Mutations in a minibinder against an anti-sigma factor antagonist

The target was an anti-sigma factor antagonist, possibly a single domain of the full protein. The binding site was a largely helical face with adjoining loops, where nonpolar patches lay beside polar and charged residues.

Target sequence: MALTIASREVDGVTVLDLNGRITLGEGSVQLREAVRDLISKGSKNILLNMGDVNYIDSSGLGELVSAFTTAKNQGASVKLLGLTKKVKDVLQLTKLYTVFDIYDDEASAIASYK

Starting binder sequence: DKYLEEFYEFLELLRKYLTPEEIEKLEHYAIMFWIYVKVAEMKGGESLKEVEEYYRLAREALKELIEKYKDNPEAKKILEEFLRTTEEFYEEFQ

The two are predicted to dock like this:
């Protein structure tokens, strides 16, 4: 199952609704390109909705870290919304859970950019 | 990041030569190595044991694959560039 990405705007925050798998190849490339495109267009507040992401491999983790650090270096902010149990377990096992700003509720995530 | 993009490019090029299991293993070691270097940099250059562990694992995997694919010049060249790039990234972190 491939990754699909839908974009929407909420109160100055660009929300990317991710669905499927973030893995080496198409999934990781789609995520990388979507985030890089937003940053190149000047988006400062980017929220990744992970609620329908059911699998992530090391390449997907790499793209999450890259999105976070690239955004930070350019004065933007990337945050995560709605981790599934599988993804949350992976982030905890790899000690990456505390690296990201993670929210369970979209309204709270949106408010955090204010 | 330049190194992450290069690692992905190497892995994609290697897909036509290596088995899926070999790709998965190499991906895991190389990308986790990159990740932990970035985590260490976010912590002000703090030495993390995971950097050393995954650096060693990535280098060992690459050296084993270079030997296994020594009779395939295209695969061997990509693997040698991957190893060189991995070592360069580590040296820049140090």
């Amino acid at each position: 199952m491939a990754l699909t990405i839908a974009s929407r705007e909420v109160d100055g925050v660009t929300v990317l609704d991710l669905n499927g798998r973030i893995t080496l190849g198409e999934g990781s490339v789609q995520l990388r390109e979507a985030v890089r495109d937003l940053i190149s267009k000047g988006s400062k507040n980017i929220l990744l909705n992970m609620g329908d992401v059911n699998y992530i491999d090391s390449s997907g983790l790499g793209e999450l870290v890259s999105a976070f650090t690239t955004a930070k270096n350019q004065g933007a902010s990337v945050k995560l919304l709605g981790l599934t149990k599988k993804v949350k377990d992976v982030l905890q096992l790899t000690k990456l859970y505390t690296v990201f700003d993670i929210y369970d509720d979209e309204a709270s995530a949106i408010a955090s950019y204010k | 990041d330049k190194y992450l993009e290069e690692f992905y490019e190497f892995l994609e090029l290697l897909r036509k030569y290596l088995t899926p299991e070999e790709i998965e293993k190499l991906e895991h070691y190389a990308i986790m190595f990159w990740i932990y270097v970035k985590v260490a940099e976010m912590k002000g250059g703090e030495s993390l044991k995971e950097v050393e562990e995954y650096y060693r694992l990535a280098r060992e995997a690459l050296k084993e694959l270079i030997e296994k694919y020594k009779d395939n010049p295209e695969a061997k060249k990509i693997l040698e560039e991957f190893l060189r790039t991995t070592e360069e990234f580590y040296e820049e972190f140090q």

All structures and outcomes were computed by a structure prediction model rather than measured, and real binding may differ. Each mutant of the helical binder was made from, and compared with, the best design up to that point, called the parent.

Mutant 1. Y36T replaced a helix 2 tyrosine that hydrogen-bonded to the backbone of target T94. The mutant ranked far worse, and the parent was retained. The model could not place the binder with confidence, so new contacts could not be assessed. Threonine also has a hydroxyl, but probably lacked the reach and bulk of tyrosine.

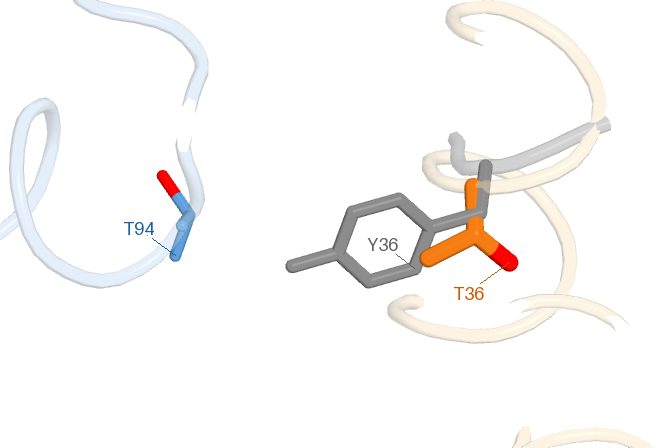
Y36T beside target T94, with the old side chain in gray, the new one in orange and target residues in blue. Throughout, dashed lines are the polar contacts of just the one model drawn; only those that persist from model to model count as bonds in the text.

Mutant 2. R15A/Y36L/M42Q altered R15, which lay against target L24; Y36, the partner of target T94; and M42, which contacted target F68, T69 and V99. This combination ranked far lower and gave no reliable binding geometry. Losing the tyrosine again may have sufficed, although shortening R15 or bringing a polar amide to a mostly hydrophobic patch could also have contributed.

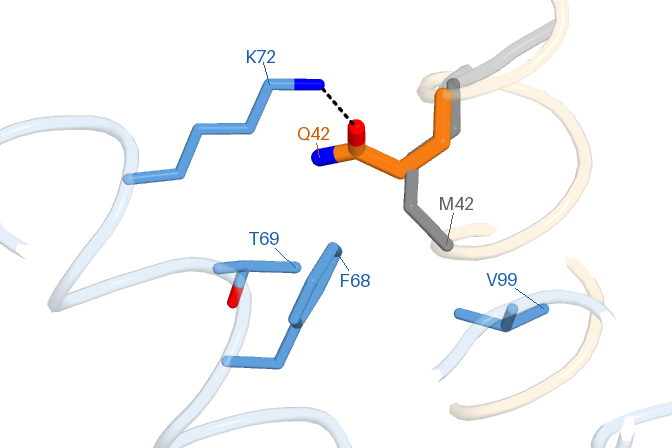
M42Q with target F68, T69, K72 and V99.

Mutant 3. E12M changed a helix 1 glutamate that only grazed target L24 and G25. It ranked far better and became the parent. M12 settled against both loop residues. A flexible, nonpolar side chain probably covered the leucine and adjacent glycine without the cost of drawing a carboxylate out of water.

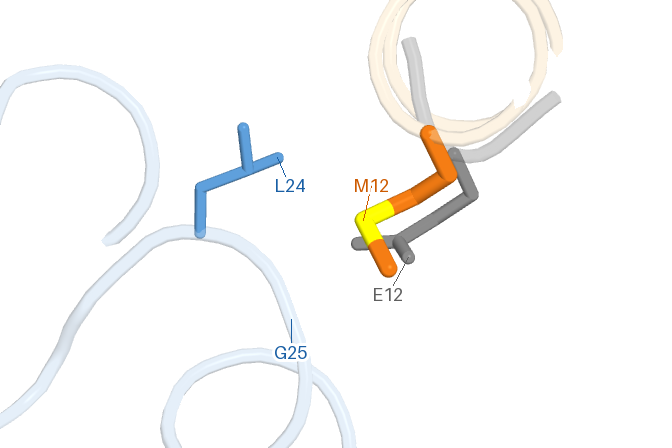
E12M with target L24 and G25.

Mutant 4. T86V affected a helix 4 residue with no persistent target contact. The ranking was essentially unchanged, and the mutation was not adopted. The similarly sized valine also stayed clear of the target.

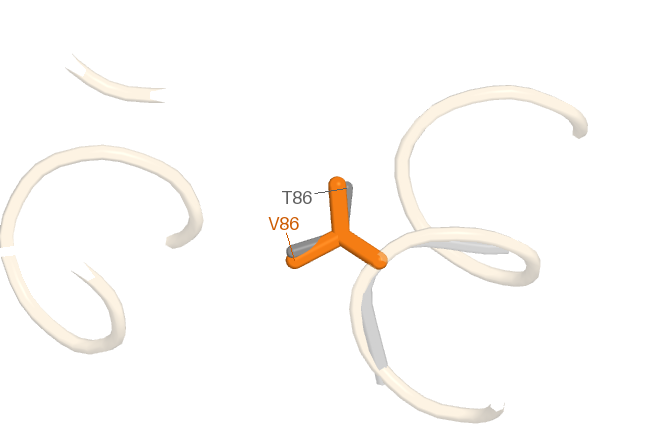
T86V, with no target residue near enough to draw.

Mutant 5. I35V shortened a helix 2 residue nestled among target L61, G62, V65 and L96. The mutant ranked level with the parent, which was kept. V35 retained only L96, but binder M32 gained contact with target L61, perhaps compensating for the missing methyl group.

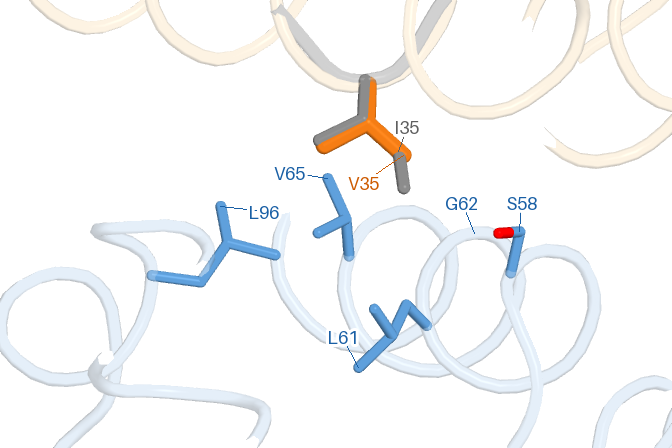
I35V with target S58, L61, G62, V65 and L96.

Mutant 6. L11D/K38R/E50R changed L11, which rested on target L24; K38, which skimmed target V65; and E50 in helix 3, which formed a salt bridge with target K95. Together these were expected to reduce affinity greatly. D11 scarcely reached L24, R38 remained marginal, and R50 set a positive charge against K95. Binder M12 also lost target G25, among other shifts. Poorer cover of L24 and charge repulsion were both plausible causes.

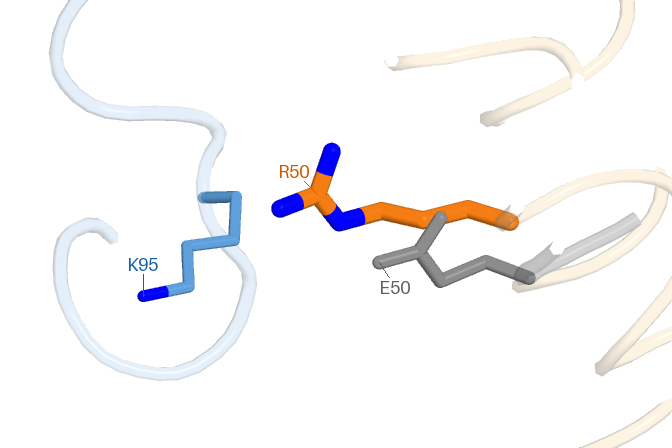
E50R with target K95.

Mutant 7. A61T replaced a helix 3 alanine that made no lasting contact with the target. The ranking hardly moved, and the parent stood. T61 likewise lay outside the interface.

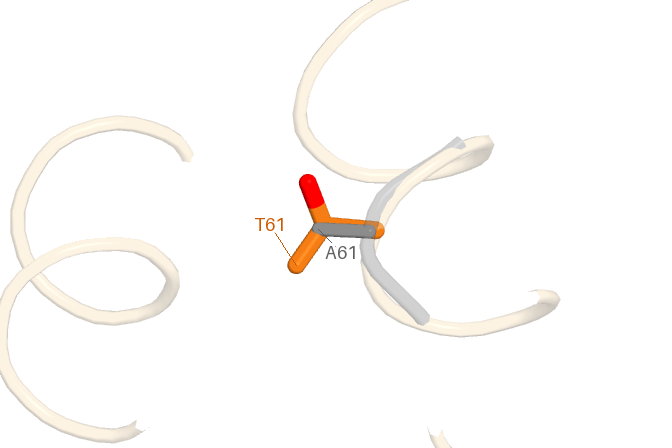
A61T, with no target residue within drawing range.

Mutant 8. Y8Q/I23V/T86V combined changes in three helices. Y8 lay against target R32, S59 and E63 and hydrogen-bonded to the latter two, I23 only brushed target L24, and T86 was away from the target. The mutant ranked higher, and all three mutations were carried forward. Q8 contacted L24 and hydrogen-bonded to R32, while V23 and V86 gained nothing. Nearby, binder D1 hydrogen-bonded to target S66, L4 met target E63, and E5 added a salt bridge to target R32. Removing the bulky ring may have let the start of helix 1 seat better, but Y8Q was never tested alone.

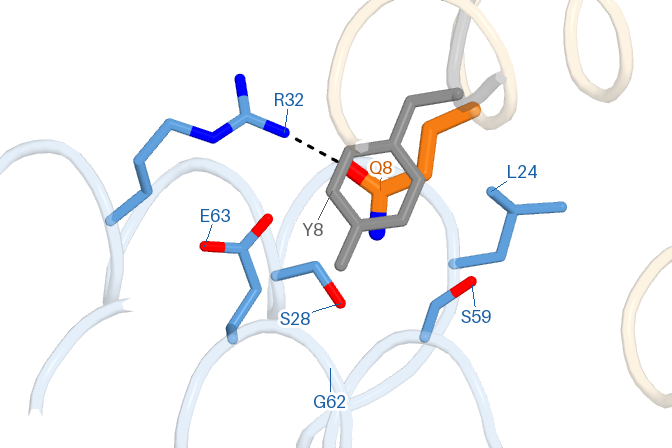
Y8Q with target L24, S28, R32, S59, G62 and E63.

Mutant 9. L4R/E5K/M32L replaced L4, which contacted target G62 and E63; E5, which formed salt bridges with target R32 and R36; and M32, which lay against target T94. The result ranked worse than the parent. R4 paired with E63 and hydrogen-bonded to target S66 but sat near R32, K5 faced the like charge of R36, and L32 had only glancing contacts. Added positive charge beside the arginines probably outweighed the new bonds, though looser packing at position 32 may also have mattered.

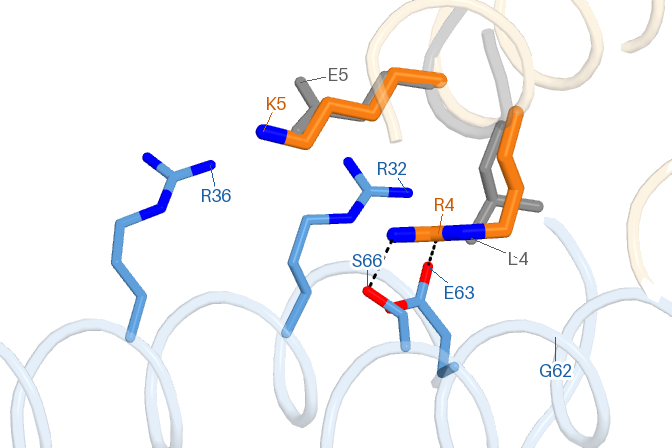
L4R and E5K with target R32, R36, G62, E63 and S66.

Mutant 10. E5M/L11Y/I35V changed the acidic partner of target R32 and R36, a leucine against target L24, and the isoleucine among target L61, G62, V65 and L96. A reduction in affinity was predicted. M5 touched R32 without any salt bridge, and V35 kept V65 and L96. Y11 still met L24, but binder R15 lost that residue and M12 lost target G25. Since I35V alone had been neutral, the lost charge pairing or crowding by tyrosine seemed likelier causes.

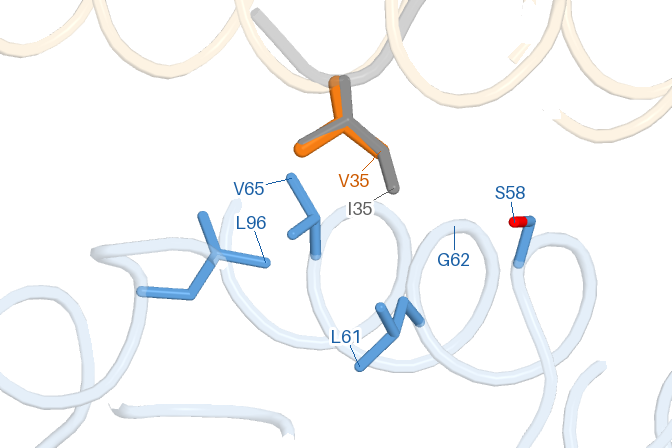
I35V with target S58, L61, G62, V65 and L96.

Mutant 11. E5Q/Q8N/K38L altered E5, paired with target R32 and R36; Q8, which touched target L24 and hydrogen-bonded to R32; and K38, at the fringe of target V65. The mutant ranked lower. Q5 stayed against R32 but formed no salt bridges, N8 kept L24 but hydrogen-bonded to target S59 instead, and L38 remained peripheral. Glutamine resembles glutamate in shape, so the result suggested that charge mattered at position 5, although the other mutations could have shared the cost.

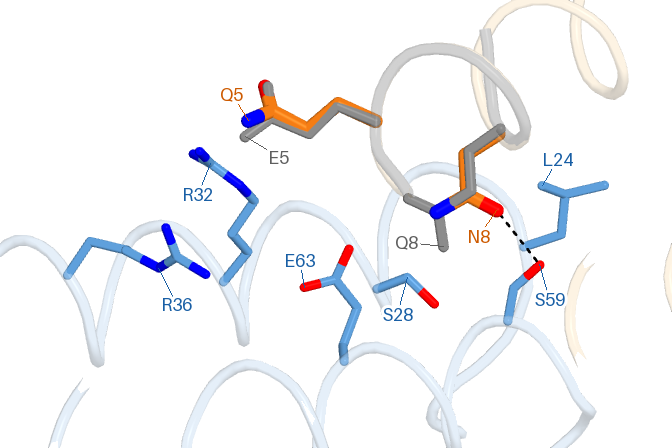
Q8N and E5Q with target L24, S28, R32, R36, S59 and E63.

Mutant 12. L4M/E5D/Q8S replaced the helix 1 residues contacting target G62 and E63 (L4), R32 and R36 (E5), and L24 and R32 (Q8). No appreciable change in affinity was expected, and the parent was retained. M4 additionally reached target S59, D5 kept the salt bridges despite lying near E63, and S8 lost L24 but still hydrogen-bonded to R32. Preserving each position's chemistry apparently allowed its length to vary.

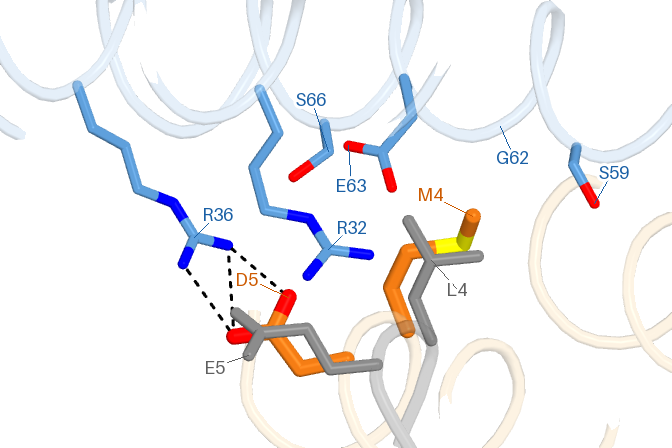
L4M and E5D with target R32, R36, S59, G62, E63 and S66.

Mutant 13. D1E lengthened the binder's N-terminal residue, which hydrogen-bonded to target S66. It ranked about equal to the parent and was not adopted. E1 lost the bond and only grazed target R36, S66, T69 and T70, suggesting that this terminal interaction contributed little.

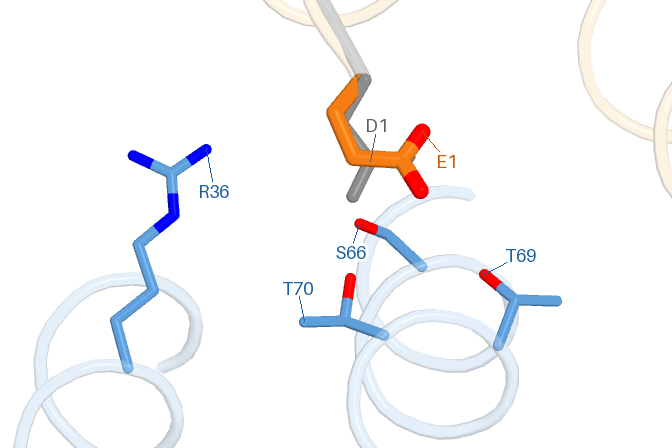
D1E with target R36, S66, T69 and T70.

Mutant 14. L4K/L11W/M12L changed L4, beside target G62 and E63; L11, against target L24; and M12, over target L24 and G25. The ranking fell far below the parent's. K4 paired with E63 but approached the positive target R32, W11 made little contact, and L12 no longer held the target. Binder E5 also lost R32, and Q8 lost L24. Helix 1 appeared to have loosened, so hydrophobicity alone was probably insufficient at positions 11 and 12, though no single mutation could be blamed.

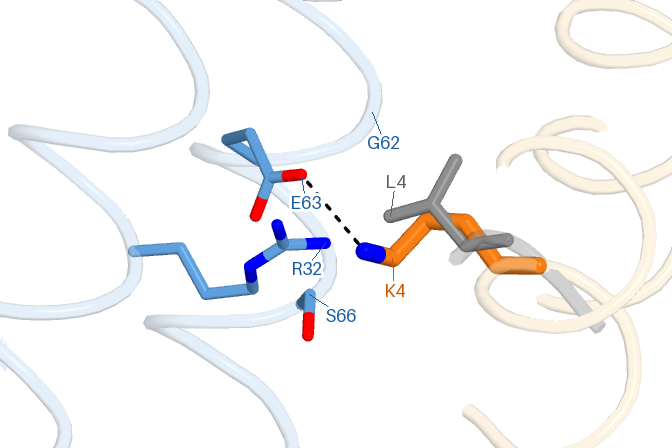
L4K with target R32, G62, E63 and S66.

Mutant 15. E5R/E27Y/H28K replaced E5 and two helix 2 residues. E5 paired with target R32 and R36. E27 touched target L24 and hydrogen-bonded to the side chain and backbone of target S59, despite the nearby acidic D57 of the target, while H28 hydrogen-bonded to target S58. The mutant ranked much worse. R5 confronted the arginines, Y27 bonded to D57 and lay against S58 but gave up S59 and L24, and K28 lost its hydrogen bond. Repulsion and the lost serine bonds probably outweighed any relief near D57.

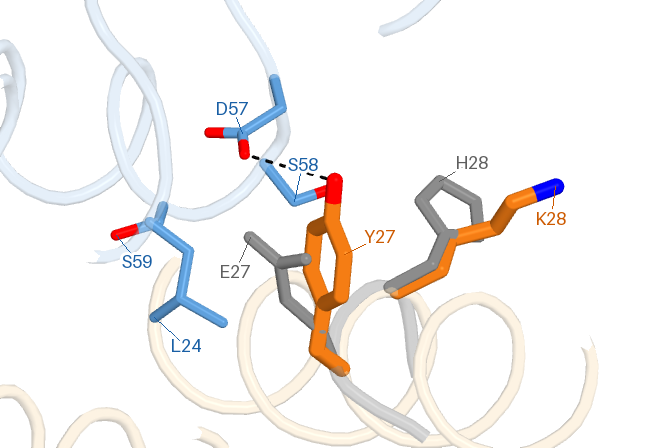
E27Y and H28K with target L24, D57, S58 and S59.

Mutant 16. I35V was applied alone to the current parent, in which I35 still contacted target L61, G62, V65 and L96. The two designs ranked alike, and isoleucine was kept. V35 retained only L96, and binder D1 lost its bond to target S66. Binder M32 again reached L61, possibly offsetting the smaller side chain.

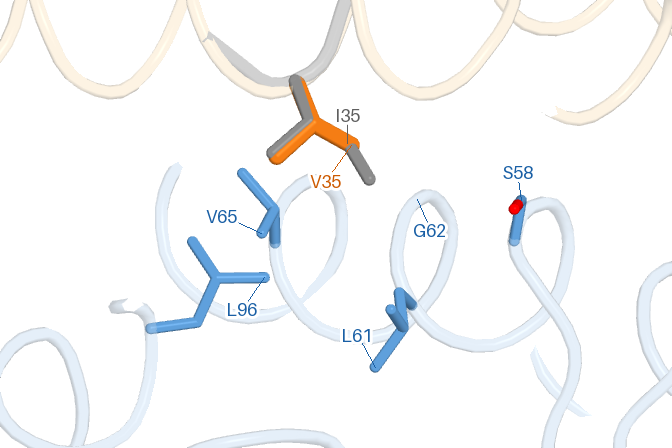
I35V with target S58, L61, G62, V65 and L96.

The best design overall was mutant 8, carrying Y8Q/E12M/I23V/T86V. It ranked far better than the starting binder, and its interface was predicted with confidence.

Final binder sequence: DKYLEEFQEFLMLLRKYLTPEEVEKLEHYAIMFWIYVKVAEMKGGESLKEVEEYYRLAREALKELIEKYKDNPEAKKILEEFLRTVEEFYEEFQ

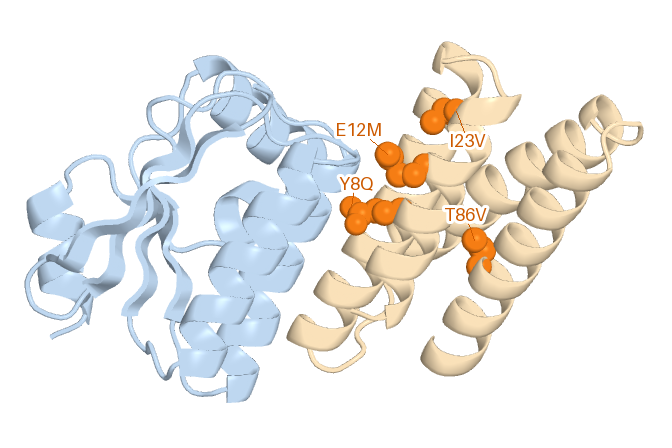
The final complex, with the target in pale blue, the binder in pale orange and side chains differing from the start as orange spheres.

The predictions favored an interface carried by binder helices 1 and 2. On helix 1, the clearest gain came from methionine at position 12, covering target L24 and G25 with support from L11 and R15. Target R32 and R36 were best met by an acid at position 5, with a nonpolar residue at 4 and glutamine or serine at 8.

On helix 2, Y36, bonded to the backbone of target T94, was the residue most clearly worth preserving, while position 35 accepted isoleucine or valine. The favored design also kept E27 and H28 bonded to target S59 and S58, nonpolar I31, M32, W34 and M42 along the target surface, and E50 of helix 3 opposite target K95. None of these was varied alone.

The predictions argued against shortening Y36 and, with evidence only from combined mutations, against neutralizing position 5, placing positive charge at 4, 5 or 50, and putting an acid or aromatic ring at 11. Single changes at the N-terminus or away from the interface made little difference.